User: A tryptophan flanked by arginines stands out near the end of my target, a DUF3263 domain-containing protein from Stackebrandtia.

The target sequence is MTVSPHTPEPLTTRQRDVLEFEARWYRNAGAKQQAIRDELGLTETRYYQVLAKLVDHPEAARAQPALVSRLRRARERRRAWRGTSDG

The starting minibinder is MSEELLKIAKKLLQIAGYIEKHIPDSPDIREIGEGIEVVLMSIENGGVPEGFSEQFSDPLEIVKERSSEPPYKKLVELFEELEEIEKKMNQ

Co-folded model of the target and the binder:
Amino acid sequence: MTVSPHTPEPLTTRQRDVLEFEARWYRNAGAKQQAIRDELGLTETRYYQVLAKLVDHPEAARAQPALVSRLRRARERRRAWRGTSDG
Amino acid sequence: MSEELLKIAKKLLQIAGYIEKHIPDSPDIREIGEGIEVVLMSIENGGVPEGFSEQFSDPLEIVKERSSEPPYKKLVELFEELEEIEKKMNQ
């Protein structure tokens, strides 16, 4: 099988794990931060680096469409804040 | 959100807006924008780790080579202000 330029790359194990982890609900931010370290072995910075790349990944949108839609809306809100602010 | 995290978020949005208005696109500028998004995502989820600015170090080295040009000089200054906020947060 050959990969064409239009065929999405599959999610890596790390990417799938982060995507599934983000879909979970946590009681508070501290509980989430601790679980990222304990369950995934990632720093918070590395976790969000992986997650940020997933926002535009077609296979992430297929696997977790509601999550990816939510992440895209949050990004659009941040972009809107940039466009309206000098500060 | 703590006072320090709010200052970080505001500074990051200021930097992103400045880049959009004044700095031509380039791979290093895109890397900076992606790093800003990473920190903002972390803040929205309740925190930013100590040393968060380290992810900007490599692309800022390239930007600093152009710091004799006023738009890039200002960009470097904004990042210096961000680093000062980070230092105060970690004390």

How do they meet?

Expert: The binder's first helix lies against that tryptophan, the target's Trp81, and its second runs from the target's Arg78 and Arg82 across to Tyr48. Every structure and binding outcome here is computed, and none comes from an experiment. Each variant is built on and compared with the reference, the best design so far.

User: What does E44H do? The binder's Glu44, on helix 2, packs against the target's Arg78 and forms a salt bridge with it.

Expert: It is a much poorer predicted binder, with no reliable placement on the target. Histidine is mostly neutral, so the likely cost is the lost charge pairing.

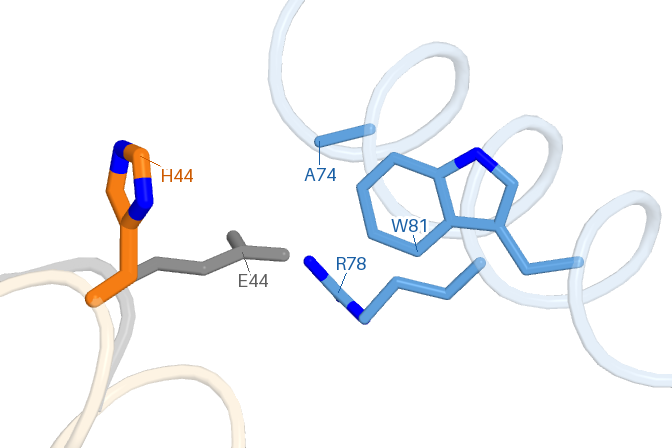
E44H beside the target's Ala74, Arg78 and Trp81, with the old side chain gray, the new one orange and target residues blue. Only one of the repeated predictions is pictured each time, with dashes for its possible hydrogen bonds; only those that persist from model to model count as bonds in the text.

User: What about A16Q/E34Q/E44T/P49T? Besides binder Glu44's salt bridge, Ala16 rests on the target's Arg82, Glu34 grazes its Lys53, and the loop residue Pro49 sits against its Glu44 and Thr45.

Expert: This variant is a poorer predicted binder, and its position is uncertain. Losing the acid at binder position 44 may contribute, but the swaps cannot be separated.

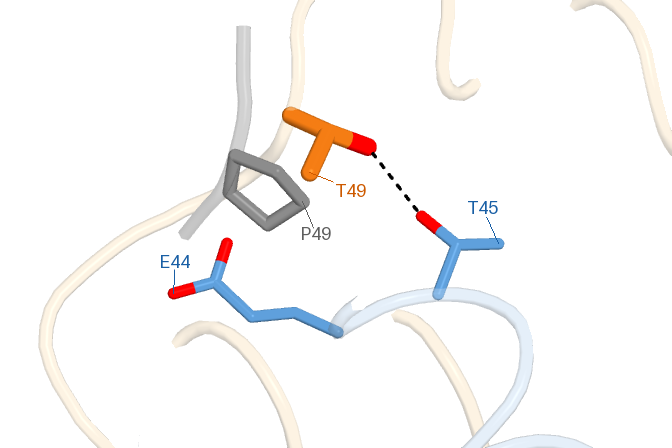
P49T with the target's Glu44 and Thr45.

User: And G17A/E20K/E37D/E44L? Gly17 and Glu20, on helix 1, only brush the target's Arg82. Glu37, on helix 2, forms salt bridges with Arg78 and Arg82, while the binder's Glu44 pairs with Arg78.

Expert: The result is a far poorer predicted binder that finds no convincing fit. Together the swaps remove two acids, shorten another and add a positive charge, which probably suits an arginine-rich surface badly.

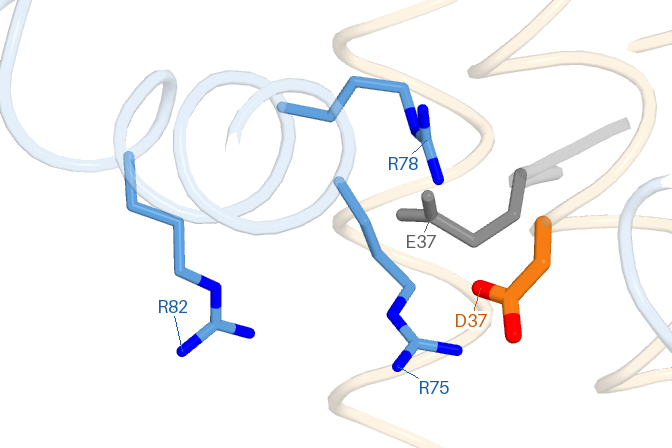
E37D with the target's Arg75, Arg78 and Arg82.

User: Suppose E37R alone replaces the glutamate that bridges those two target arginines.

Expert: That gives a much poorer predicted binder, with no dependable arrangement of the two chains. Reversing the charge presumably turns attraction into repulsion.

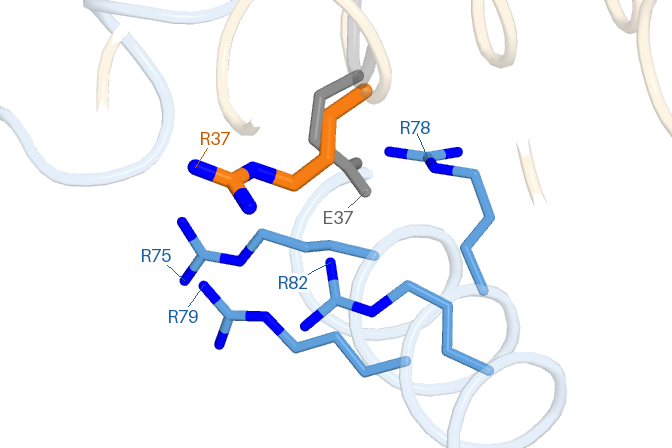
E37R laid onto the earlier design's pose, near the target's Arg75, Arg78, Arg79 and Arg82.

User: How does S42A/D58E fare? Ser42, on helix 2, hydrogen-bonds to the target's Glu44 and leans on its Tyr48. Asp58, on helix 3, has no lasting contact.

Expert: It is a better predicted binder and becomes the reference. Ala42 keeps the Tyr48 contact without the hydrogen bond, Glu58 stays clear of the target, and binder Gln14 leaves the target's Gly87. Alanine favors helices and may suit the aromatic ring, though neither swap is tested alone.

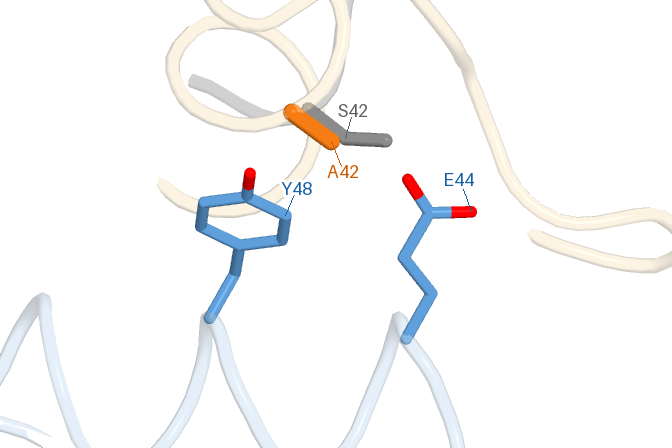
S42A with the target's Glu44 and Tyr48.

User: What happens with L40W? Leu40, on helix 2, lies against the target's Arg78.

Expert: The swap makes a poorer predicted binder. Trp40 still touches Arg78, but the binder's Glu44 no longer packs against that arginine. The large ring may disturb a neighboring contact while adding little of its own.

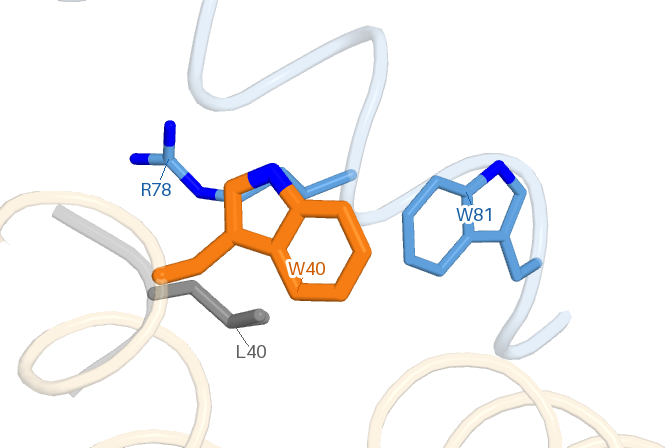
L40W with the target's Arg78 and Trp81.

User: And E37Q? In this reference, Glu37's salt bridge is with the target's Arg78.

Expert: It is a far poorer predicted binder, and where it would sit is unclear. Glutamine has nearly the same shape as glutamate and can still hydrogen-bond, so the negative charge itself appears to matter.

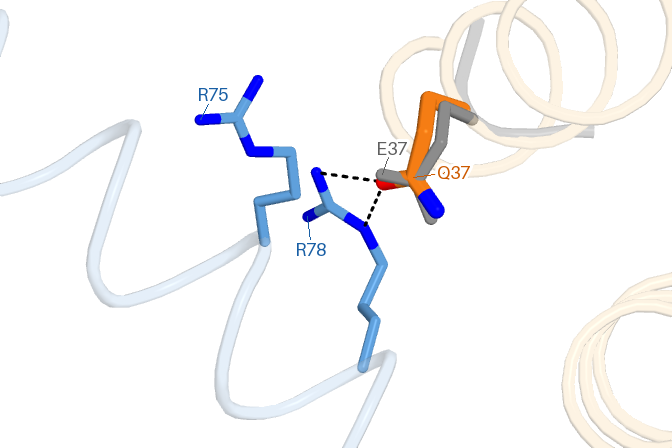
E37Q with the target's Arg75 and Arg78.

User: Consider M41Y/G46A. Met41, on helix 2, nestles against the target's Leu51 and Ala52. Gly46, in the following loop, skims its Ala29 and Gln33.

Expert: Together they yield a much poorer predicted binder with no trustworthy placement. A rigid tyrosine may not fit where flexible methionine does, or the turn may need glycine's backbone freedom.

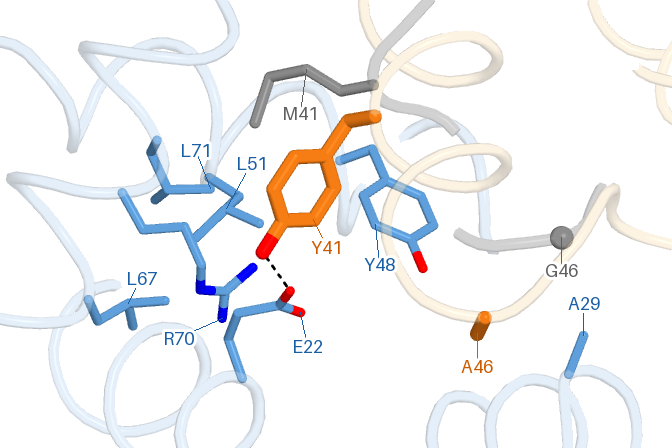
M41Y and G46A with the target's Glu22, Ala29, Tyr48, Leu51, Leu67, Arg70 and Leu71.

User: What about G47S, in the same loop? Gly47 makes only glancing contact with the target's Gln33.

Expert: This one is a better predicted binder, so Ser47 joins Ala42 and Glu58 in the reference. The serine rests against Gln33 and hydrogen-bonds to both it and the target's Glu44. A small polar side chain seems to reach partners that glycine leaves unused.

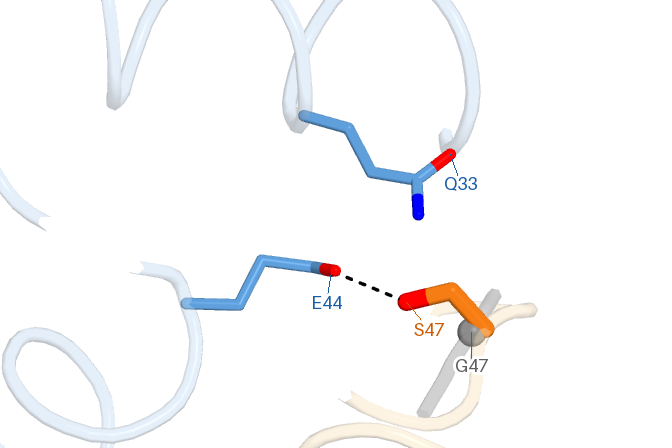
G47S with the target's Gln33 and Glu44.

User: Does K7E change anything? Lys7, on helix 1, has no consistent contact with the target.

Expert: It is about as good a predicted binder as the reference, which stays. Glu7 also makes no steady contact, although binder Leu13 now touches the target's Arg82. A charge away from the interface apparently matters little here.

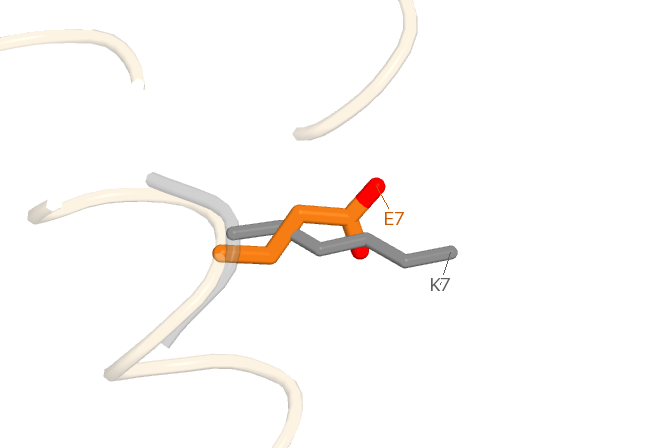
K7E, with no target residue close enough to be drawn.

User: And A16G, where the helix 1 alanine rests on the target's Arg82?

Expert: The variant is neither a better nor a poorer predicted binder, so Ala16 remains. Gly16 hardly reaches Arg82, while binder Leu13 gains a contact with it. The methyl group may contribute little, or the leucine may compensate.

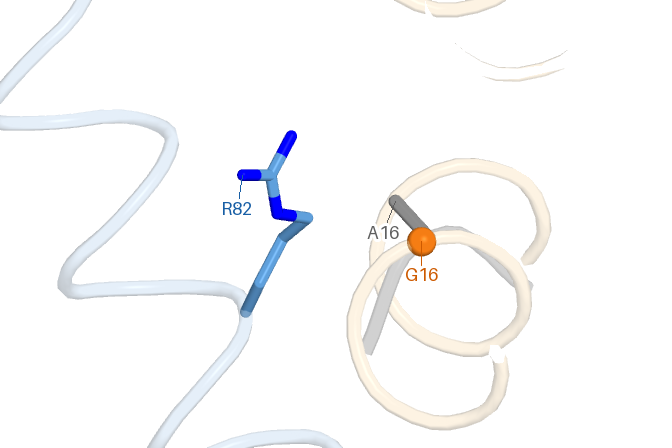
A16G with the target's Arg82.

User: Take M41F/A42S/E44D/G46L. Met41 touches the target's Tyr48, Leu51 and Ala52, and Ala42 also meets Tyr48. The binder's Glu44 pairs with Arg78, and Gly46 brushes Ala29.

Expert: It is a far poorer predicted binder, lacking a credible docked position. Aspartate keeps the charge but may fall short of Arg78, while phenylalanine and leucine could crowd their surroundings. No single swap can be blamed.

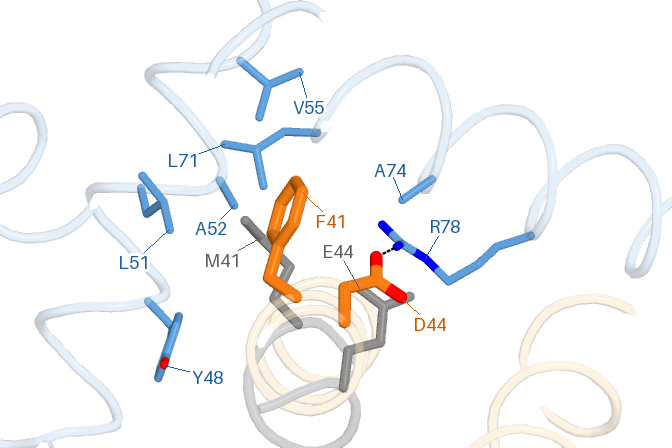
M41F and E44D with the target's Tyr48, Leu51, Ala52, Val55, Leu71, Ala74 and Arg78.

User: How about A16Y/G17Y/E44R/P49E? Ala16 and Gly17 lie by the target's Arg82, the binder's Glu44 pairs with Arg78, and Pro49 meets the target's Glu44 and Thr45.

Expert: These produce a much poorer predicted binder whose placement is unresolved. Both new charges would face like charges on the target, and the tyrosines add bulk where there was little. Any of these could be responsible.

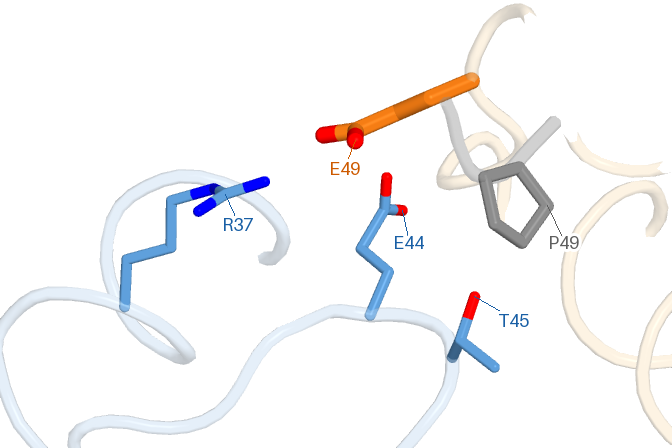
P49E laid onto the earlier design's pose, near the target's Arg37, Glu44 and Thr45.

User: What does L40W/A42I do, with Leu40 against the target's Arg78 and Ala42 against its Tyr48?

Expert: It is a far poorer predicted binder. Trp40 keeps the Arg78 contact, and Ile42 touches the target's Glu44 as well as Tyr48. Binder Glu37 also reaches the target's Arg75, and binder Asn45 hydrogen-bonds to Tyr48, so the contacts do not explain the drop. L40W alone costs less on an earlier reference, hinting that isoleucine is too bulky here.

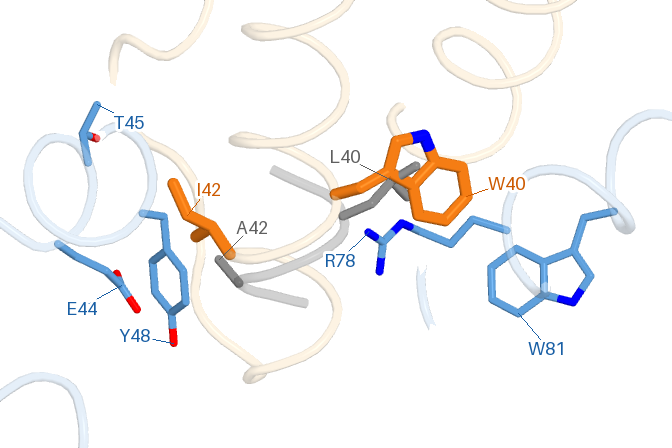
A42I and L40W with the target's Glu44, Thr45, Tyr48, Arg78 and Trp81.

User: And E20R/E34Q/V38S/N45F? Glu20 now forms a salt bridge with the target's Arg82, and Glu34 grazes Lys53. On helix 2, Val38 contacts the target's Tyr48 and Gln49, while Asn45 hydrogen-bonds to Lys32 and touches Tyr48.

Expert: The combination is a poorer predicted binder. Arg20 hydrogen-bonds to the backbone of the target's Arg79 but sits close to its positive charge. Gln34 leans on Lys53, Ser38 keeps valine's partners, and Phe45 touches Lys32 without a hydrogen bond. Elsewhere, binder Glu37 reaches Arg75, Gln55 hydrogen-bonds to the target's Gln49, and Ala16 leaves Arg82. The lost polar pairings and possible repulsion may outweigh the additions.

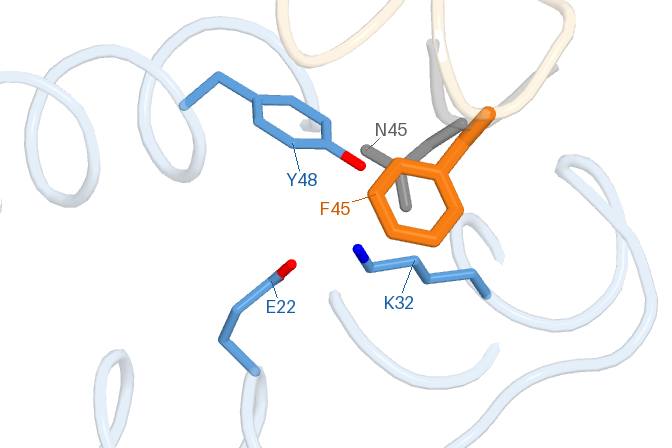
N45F with the target's Glu22, Lys32 and Tyr48.

User: What of L13F/E37N/L40Y/N45I? Leu13, on helix 1, lies against the target's Arg78 and Trp81. Glu37 bridges Arg78 and Arg82, Leu40 touches Arg78, and Asn45 meets Lys32 and Tyr48.

Expert: A much poorer predicted binder results, with no well-defined complex. Given E37Q, losing the charge at position 37 could be enough, so this says little about the other swaps.

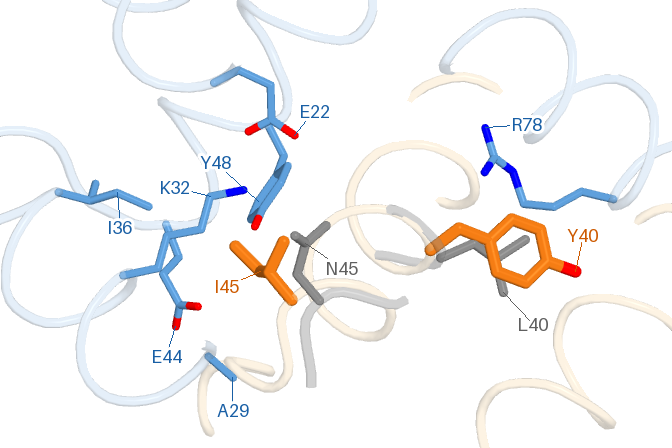
N45I and L40Y laid onto the earlier design's pose, near the target's Glu22, Ala29, Lys32, Ile36, Glu44, Tyr48 and Arg78.

User: What about E44R by itself, replacing the binder glutamate paired with the target's Arg78?

Expert: It is a much poorer predicted binder and cannot be placed with any certainty. Arginine would face arginine. Together with E44H, this suggests that Arg78 needs an acidic partner here.

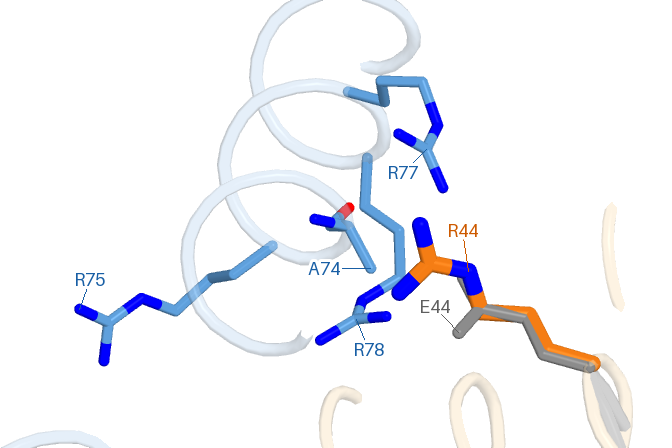
E44R laid onto the earlier design's pose, near the target's Ala74, Arg75, Arg77 and Arg78.

User: And V38L, at the valine that sits against the target's Tyr48 and Gln49?

Expert: One extra carbon makes a far poorer predicted binder, without a reliable fit. Leucine is also hydrophobic but reaches farther, so space is probably tight. The smaller Ser38 does keep these contacts, albeit in a variant that falls short of the reference.

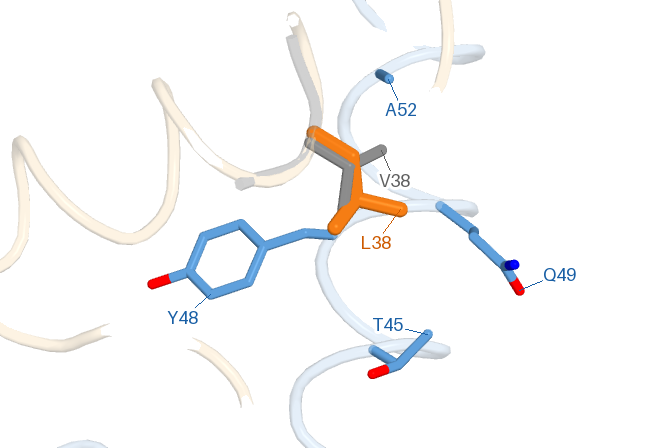
V38L with the target's Thr45, Tyr48, Gln49 and Ala52.

User: How does L5Q/E20D/E34F/S53T turn out? Leu5 on helix 1 and Ser53 on helix 3 have no regular target contact. Glu20 pairs with the target's Arg82, and Glu34, on helix 2, just brushes its Lys53.

Expert: It is a better predicted binder and becomes the reference. Asp20 preserves the salt bridge, and Phe34 spreads across the target's Gln49, Ala52 and Lys53, while Gln5 and Thr53 remain off the interface. The ring's added packing is a plausible cause, though no variant isolates it.

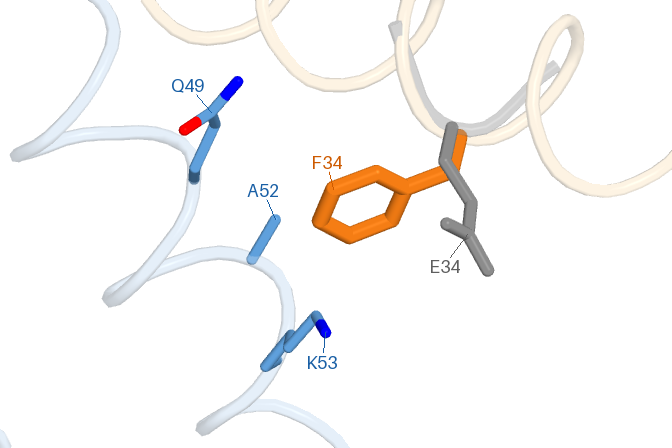
E34F with the target's Gln49, Ala52 and Lys53.

User: Which design is best overall?

Expert: That one, carrying L5Q/E20D/E34F/S42A/G47S/S53T/D58E. It is a far better predicted binder than the start, and its interface is modelled with confidence.

Its sequence is MSEEQLKIAKKLLQIAGYIDKHIPDSPDIREIGFGIEVVLMAIENGSVPEGFTEQFSEPLEIVKERSSEPPYKKLVELFEELEEIEKKMNQ

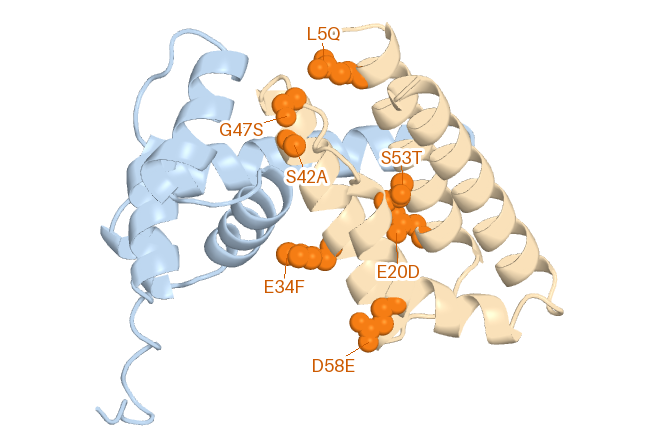
The final complex, with the target pale blue, the binder pale orange and side chains that differ from the start as orange spheres.

User: So what does this target want from a binder?

Expert: Above all, the predictions favor acids facing its arginines: binder Glu37 with Arg78 and Arg82, and binder Glu44 with Arg78. Asp20 adds a pairing with Arg82, while Leu13 covers Trp81 and Leu40 lies along Arg78.

Around the target's Tyr48, they favor compact side chains at binder positions 38 and 42, here valine and alanine, with flexible Met41 extending to Leu51 and Ala52. There is room for an aromatic ring at binder position 34. Small polar residues suit the end of helix 2 and the loop, where Asn45 hydrogen-bonds to the target's Lys32 and Ser47 to its Glu44.

The predictions argue against neutral or positive replacements at binder positions 37 and 44, and against extra bulk at 38 and 40. Larger residues at 41, 42 and 46 also look unfavorable, though that evidence comes only from combined swaps.